# Sequence Determinants of a Minibinder for a Dialister LRAT-Family Protein

The target was a lecithin retinol acyltransferase (LRAT) family protein from Dialister, possibly a single domain of it. The binder was a 93-residue minibinder.

Target sequence: MAIGKKKVHPGDILVVERRDKLYFHYAVYVGNGRIIHYASDTGDWGEHIYIHEASLKEFTHDVPVIKICTFPEDSTLPGYHLYSAEETVERARSRLGEEKYDLFFNNCEHFAVWCKTNISNSRQIPNIFRGTAANPIIQLCKSQIIPTFHL

Starting binder sequence: MSKLFEGPLRLVDDSILEVSNVKIDAEKKTLSKDEKLTKKDGSIVTESASGSVDVDKGEVKIKSSENASKKMKLLIQDIGLHIARQYKRQLKQ

Computed backbone of the complex, before any changes:
Amino acid sequence: MAIGKKKVHPGDILVVERRDKLYFHYAVYVGNGRIIHYASDTGDWGEHIYIHEASLKEFTHDVPVIKICTFPEDSTLPGYHLYSAEETVERARSRLGEEKYDLFFNNCEHFAVWCKTNISNSRQIPNIFRGTAANPIIQLCKSQIIPTFHL
Amino acid sequence: MSKLFEGPLRLVDDSILEVSNVKIDAEKKTLSKDEKLTKKDGSIVTESASGSVDVDKGEVKIKSSENASKKMKLLIQDIGLHIARQYKRQLKQ
Repeated sequence: MAIGKKKVHPGDILVVERRDKLYFHYAVYVGNGRIIHYASDTGDWGEHIYIHEASLKEFTHDVPVIKICTFPEDSTLPGYHLYSAEETVERARSRLGEEKYDLFFNNCEHFAVWCKTNISNSRQIPNIFRGTAANPIIQLCKSQIIPTFHL
Repeated sequence: MSKLFEGPLRLVDDSILEVSNVKIDAEKKTLSKDEKLTKKDGSIVTESASGSVDVDKGEVKIKSSENASKKMKLLIQDIGLHIARQYKRQLKQ
């Protein structure tokens, strides 16, 4: 059955719905009930937004389920590389404390996806910046649903 | 100054929200921005949103489309307040 295969593992890119299912927030699961994400200490938004480690419970904050992004094994997107679980966690840890003004609602998505795939929307893909409706990073993600009480 | 907002933000219904042309007047406590919503079917809605933002009081009143959902109106306020906070923070550096 698929339920037992839906647990989170280190290196997974986690996604939760925010604001009553209006938008997404992203994090990298690093094991032991911990995540690394680009957010404030008090929520998705705040006065000080930086890359830091937090508890999985703080990340999920009463939402009943989380999603796990899945990514293709290959892609023709320049710079694309699918990192292992261990490499993804190491990449997340390598940027702890980073505080940049590249600015903001998508910072959590850009960071998490970069950890897994090396793709960064703000720095490597000018065509996305020219207002395409489809962001190549968004197209790389597929989601699985996992009830939060199994974490 | 660095950019104060960069999109896009993917919404749960698969629409894409982009914000551009952000203008802030810290002395008058005003903010304006352009918003582009690309829906799942490919249709596009664009509008300008403007109003007042008082970072010190955490108060924001930015006018948005009357047709926007209650959740979208709240998100527009959150975006505006967030941008104003980041702008004020950059000025202190």

The structures described here are models, and each effect on binding is a computed judgement drawn from how a structure prediction model rated the interface; nothing was measured.

In the starting model, two binder elements faced the target. Strand 2 and the loop after it lay against target strand residues L22, Y23 and F24 and loop residues F105 and N106, with binder V12 pairing backbone to backbone with L22. Helix 1 ran across a mixed surface: L75 covered L22 and Y23, D78 formed a salt bridge with R19, I79 met F105, and H82 met W45 and I49. Towards its end, Q86 and R89 approached the loops containing G46, E47 and E99. The site therefore combined exposed aromatic residues with charged loops.

## 1. L9I + I79K

The first variant carried two mutations. L9, on strand 2, packed on target Y23, and I79, on helix 1, packed on F105. The pair was predicted to be harmful, and the starting design remained the template. The model gave no interface it could place with confidence, so the new contacts are unknown. One plausible reason is that K79 put a charge where a greasy side chain had met an aromatic ring, but the two mutations were not separated.

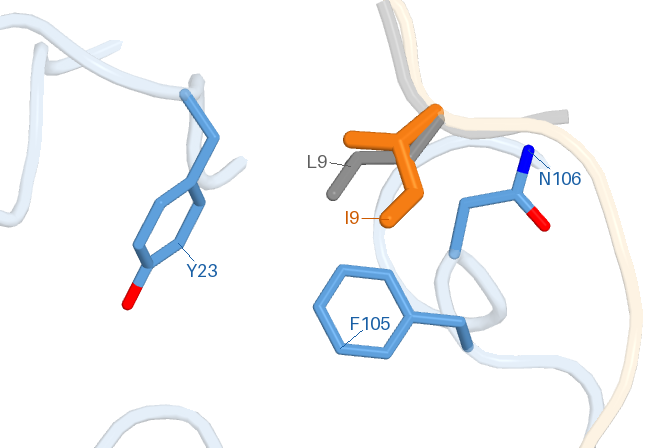
Close-up of L9I near target residues Y23, F105 and N106, with the old side chain in gray, the new one in orange and the target in blue. Dashes in these pictures mark polar contacts in a single prediction; the description keeps to bonds found in a majority of the models.

## 2. P8A + R89Y

P8, on strand 2, used its backbone to hydrogen-bond with target N106. R89, near the end of helix 1, packed on E47 and formed a salt bridge with E99. Predicted affinity was higher for this variant, which became the template. A8 made only slight contact with F105, while Y89 packed on E47 and H48 and hydrogen-bonded with H48 and E99. The whole pose also shifted. Tyrosine probably suited this loop surface because it offers both an aromatic face and a polar hydroxyl, though the contribution of P8A is unresolved.

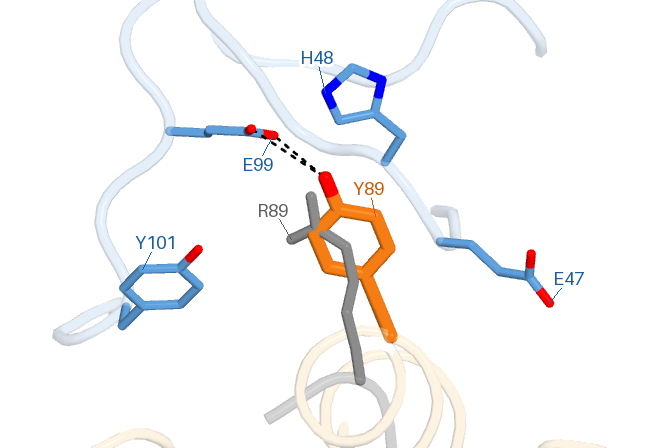
Close-up of R89Y with target residues E47, H48, E99 and Y101.

## 3. R10F + K36L + Q86V

Three mutations were combined. R10, on strand 2, packed on target F24; K36, on strand 5, had no steady contact with the target; and the side chain of Q86, on helix 1, hydrogen-bonded to the backbone of G46 and E47. Together they were predicted to diminish binding severely, and the template was kept. No confident interface was returned, so the cause must be inferred. Valine cannot hydrogen-bond through its side chain, which may have cost the helix its hold on the G46–E47 loop.

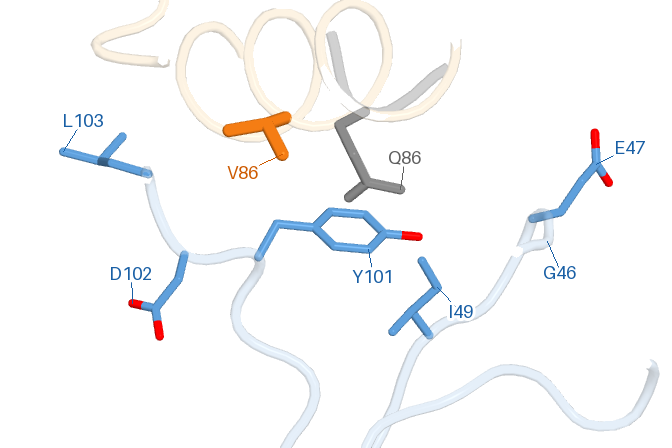
Close-up of Q86V with target residues G46, E47, I49, Y101, D102 and L103.

## 4. E6D + I16V

E6, on strand 2, lightly touched target F104, and I16, on strand 3, packed on A133. Both replacements were conservative: one acid for another, and one branched aliphatic residue for a smaller one. The variant was predicted to be harmless, with no clear gain, and the template stayed unchanged. D6 lightly touched L103 instead, and V16 packed on A134. The preserved chemistry at both positions probably explains the small effect.

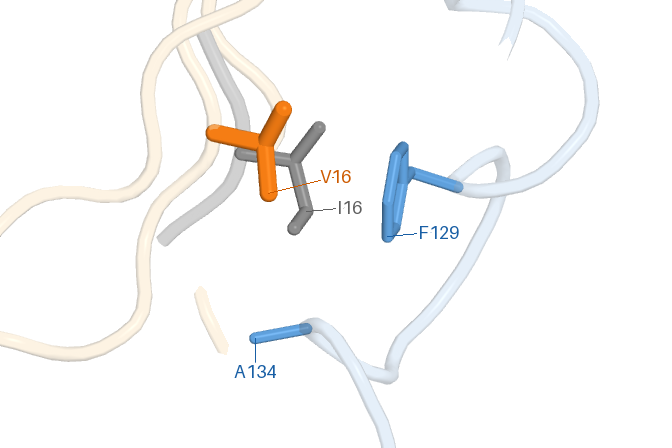
Close-up of I16V with target residues F129 and A134, the old binder laid onto the new pose.

## 5. L9F + Y89R

This variant enlarged L9, which packed on target F105, and returned position 89 to arginine. Y89 had been packing on E47 and H48 while hydrogen-bonding with H48 and E99. Predicted affinity was lower, and the template was retained. F9 kept F105 and added W45, so lost contact at position 9 does not explain the result. R89 formed a salt bridge with E99 and a side-chain hydrogen bond to the backbone of E47, but contact with H48 disappeared. The loss of the aromatic ring at position 89 is a possible cause.

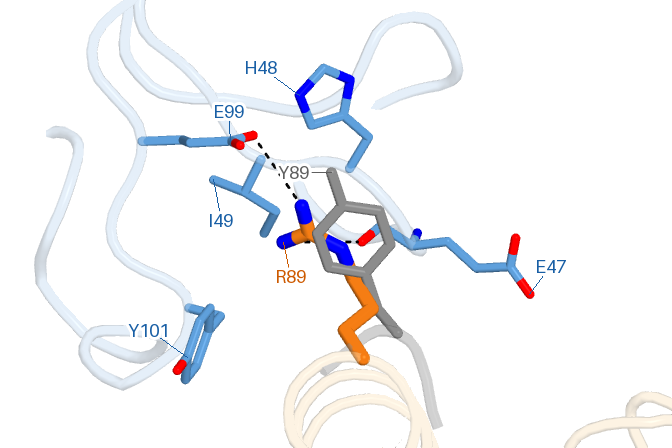
Close-up of Y89R with target residues E47, H48, I49, E99 and Y101.

## 6. K3E + I16L

K3, on strand 1, had no steady contact with the target, whereas I16 packed on A133. The first mutation reversed a charge; the second kept an aliphatic side chain of the same size. Binding was predicted to be essentially unchanged, and the template was not replaced. Neither new residue made steady contact with the target, although K71 on helix 1 gained a salt bridge with D20. Position 16 probably lay at a lightly used edge, where the exact aliphatic shape mattered little.

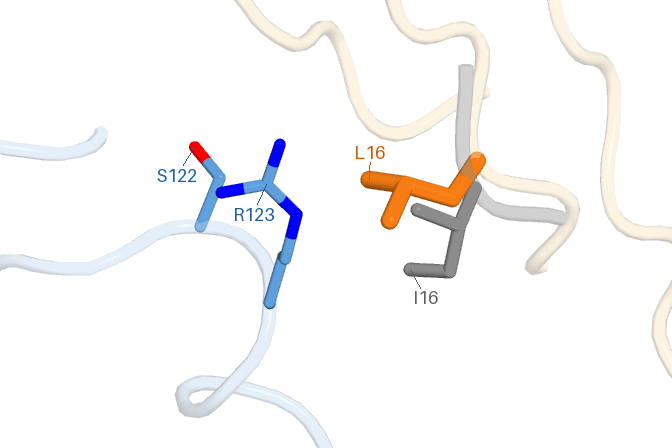
Close-up of I16L with target residues S122 and R123, the old binder laid onto the new pose.

## 7. E6L + L9M

Both mutations fell on strand 2. E6 lightly touched target F104, and L9 packed on F105. The variant was predicted to boost binding and became the new template. L6 still made only light contact with F104, but M9 packed on Y23, F105 and N106. Methionine's long, flexible side chain may have let it reach more of this surface, although the benefit of E6L cannot be separated from it.

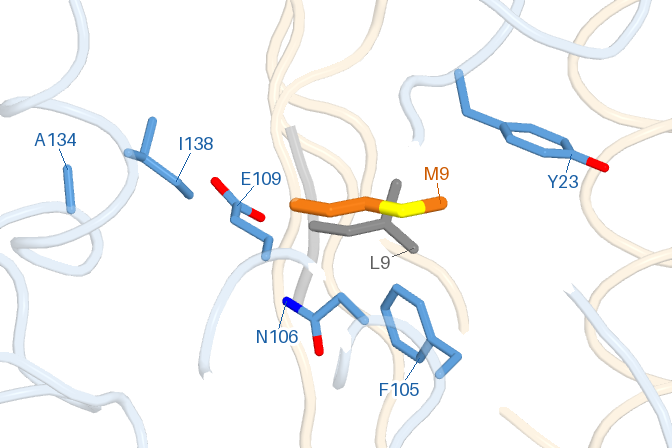
Close-up of L9M with target residues Y23, F105, N106, E109, A134 and I138.

## 8. M9I + Y89R

Position 9 was changed again, from a methionine packed on target Y23, F105 and N106 to isoleucine. Arginine was also placed once more at position 89, where Y89 packed on E47 and E99 and hydrogen-bonded with E99. The combination was predicted to be harmful, so the template stood. I9 lost its contact with N106, and R89 now packed on Y101 alone. Isoleucine's shorter, branched side chain probably reached less far, but the change at position 89 may have contributed as much.

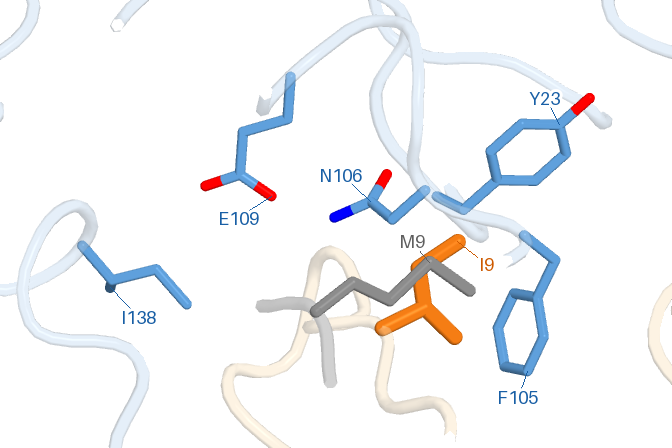
Close-up of M9I with target residues Y23, F105, N106, E109 and I138.

## 9. L4K

This variant carried a single mutation. L4 sat in a loop near the start of the binder and had no steady contact with the target. Lysine there was predicted to be helpful, and the variant became the template. K4 did not touch the target either. Elsewhere, the side chains of K3 and H82 gained hydrogen bonds to the backbone of L103 and G46 respectively, and L6 packed on F104. The contacts do not explain directly how K4 helped; a charged residue may simply suit an exposed loop better than a greasy one.

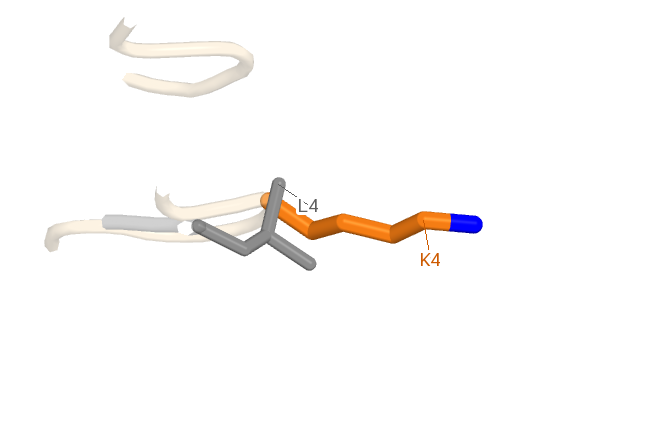
Close-up of L4K, the old binder laid onto the new pose, with no target residue close enough to be drawn.

## 10. I24M + R85Y

I24, on strand 4, lightly touched target L103, and R85, on helix 1, packed on G46. The variant was predicted to diminish binding, leaving the template in place. M24 lost its slight contact, while Y85 packed on both G46 and E47. The pose shifted, and K3 lost its hydrogen bond to the backbone of L103. Near the acidic E47, losing arginine's positive charge may have outweighed the added packing, but I24M could also have contributed.

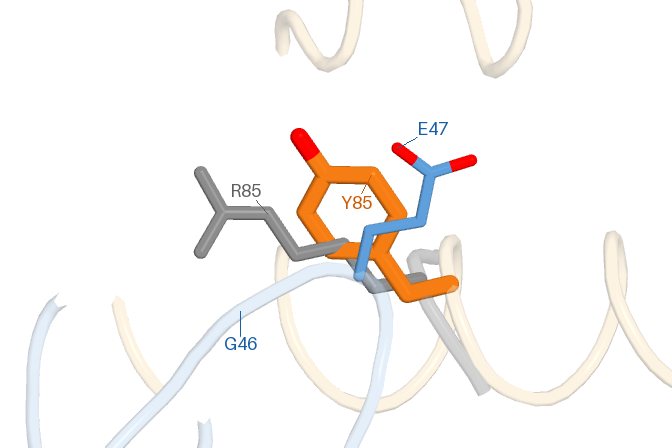
Close-up of R85Y with target residues G46 and E47, the old binder laid onto the new pose.

## 11. F5Y + L75F

F5, in the loop before strand 2, had no steady contact with the target in this template. L75, on helix 1, packed on L22 and Y23. Predicted affinity was lower with both mutations, and the template was carried on. Y5 now packed on S122 and R123, and F75 added W45 to its earlier contacts. Yet D78 lost its hydrogen bond with Y23, and H82 lost one to the backbone of G46. The larger ring at position 75 may have disturbed its helix neighbours.

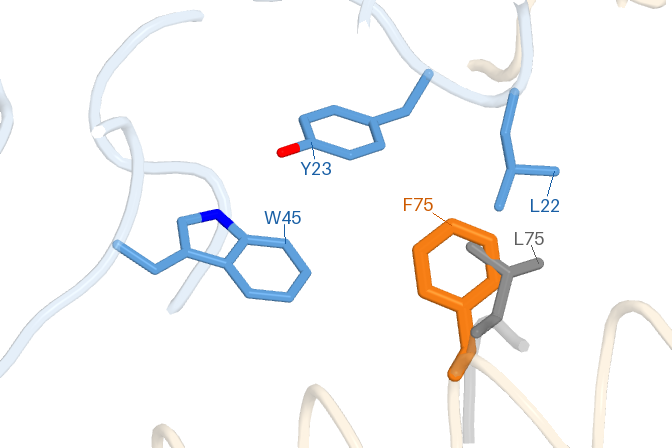
Close-up of L75F with target residues L22, Y23 and W45.

## 12. K3R + D78A

By this stage K3 packed on target D102 and L103, formed a salt bridge with D102 and hydrogen-bonded through its side chain to the backbone of L103. D78, on helix 1, packed on R19 and W45, formed a salt bridge with R19 and hydrogen-bonded with Y23. The double mutation was predicted to be strongly harmful, and the template was kept. R3 made only light contacts, and A78 retained only W45. Removing the negative charge opposite R19 is a likely cause, though K3R also disrupted an anchor.

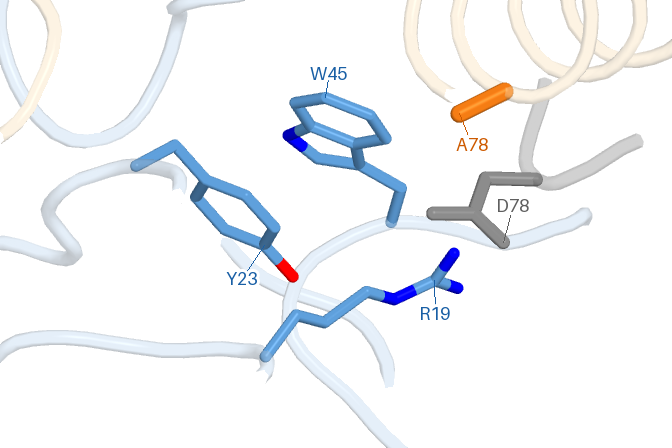
Close-up of D78A with target residues R19, Y23 and W45.

## 13. R85N

R85 was tested alone. It packed on target G46, close to E47. Asparagine was predicted to lower affinity greatly, and the template did not change. N85 packed on both G46 and E47, and K88 gained a salt bridge with E47, so local contact was not lost. However, K3, H82 and Q86 each lost a side-chain hydrogen bond to the target's backbone. As with tyrosine, the missing positive charge near E47 offers a plausible reason.

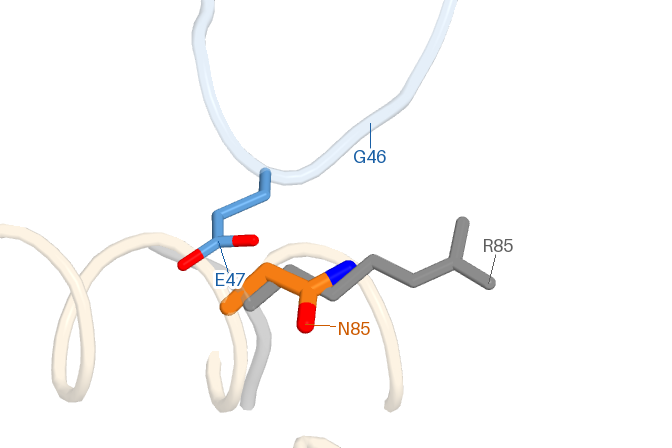
Close-up of R85N with target residues G46 and E47, the old binder laid onto the new pose.

## 14. A8M + M9Q

Two neighbours on strand 2 were changed. A8 hydrogen-bonded through its backbone with target N106 and H110, and M9 packed on Y23, W45, F105 and N106. Binding was predicted to be sharply diminished, and the template was retained. M8 packed on R123 but lost both backbone hydrogen bonds, Q9 made only faint contacts, and the pose shifted. Glutamine's polar amide was probably a poor match for the aromatic surface, although the bulkier M8 may also have contributed.

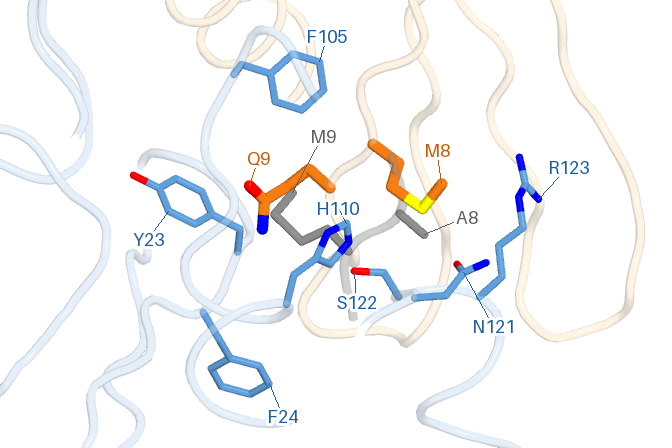
Close-up of A8M + M9Q with target residues Y23, F24, F105, H110, N121, S122 and R123.

## 15. L6I + A8V + Q86R

L6 packed on target L103, F104 and F105. A8 hydrogen-bonded through its backbone with N106 and H110. Q86 packed on L103 and F104, and its side chain hydrogen-bonded to the backbone of F104. The triple mutation was predicted to be helpful and became the template. I6 gained a backbone pairing with F105, and V8 kept its hydrogen bonds while packing on S122 and P126. R86 hydrogen-bonded to the backbone of E47, K100 and D102. Arginine's longer, polar side chain probably allowed this wider reach, but the three contributions were not separated.

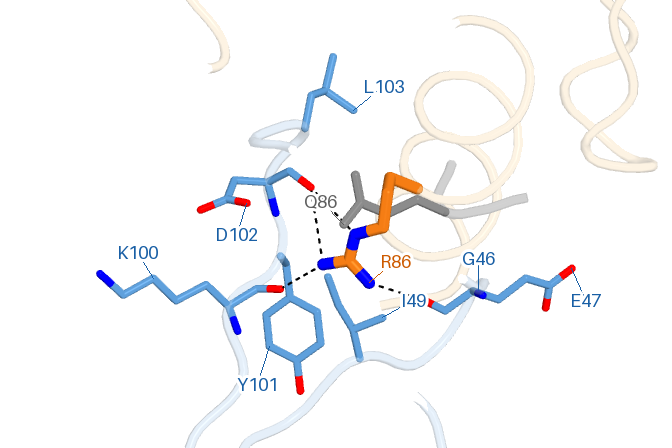
Close-up of Q86R with target residues G46, E47, I49, K100, Y101, D102 and L103.

## The final design

The last template was the best design overall, with a predicted affinity far higher than that of the start. It carried L4K, E6I, P8V, L9M, Q86R and R89Y.

Final binder sequence: MSKKFIGVMRLVDDSILEVSNVKIDAEKKTLSKDEKLTKKDGSIVTESASGSVDVDKGEVKIKSSENASKKMKLLIQDIGLHIARRYKYQLKQ

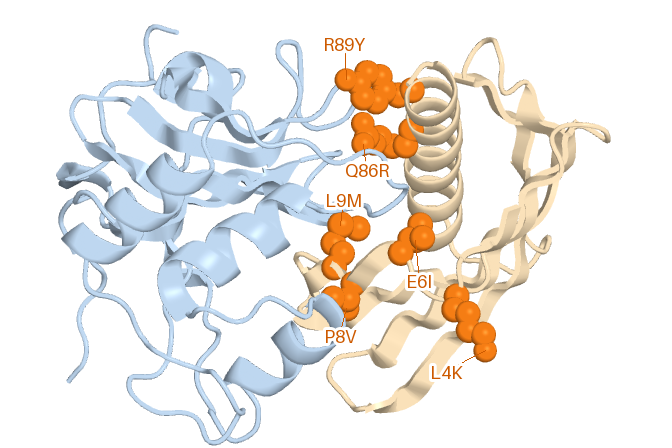
The whole final complex, with the target in pale blue, the binder in pale orange and the side chains that differ from the start as orange spheres.

## What this target wants from a binder

The predictions favored a strand that pairs with the target and fills its aromatic surface. Position 6 did best with an aliphatic residue, and position 8 with a small one that preserved the backbone bonds to N106 and H110; valine fared well there, methionine badly. At position 9, methionine was favored over leucine, isoleucine, phenylalanine and glutamine, though always in combination with other mutations.

On helix 1, the predictions favored leucine at 75, a greasy residue at 79 and an acid at 78 facing R19, each with the doubt of a paired mutation. Arginine at 85 had the clearest support, since asparagine alone was strongly harmful. Position 86 called for a long polar side chain reaching the loop backbones, and position 89 for tyrosine beside E47, H48 and E99. Lysine at position 4 helped on its own without touching the target.

What to avoid, on these predictions, is a polar residue against Y23 and F105, the loss of positive charge near E47, and the loss of negative charge near R19. Added contact alone was a poor guide: several variants gained local packing yet were predicted to bind less well.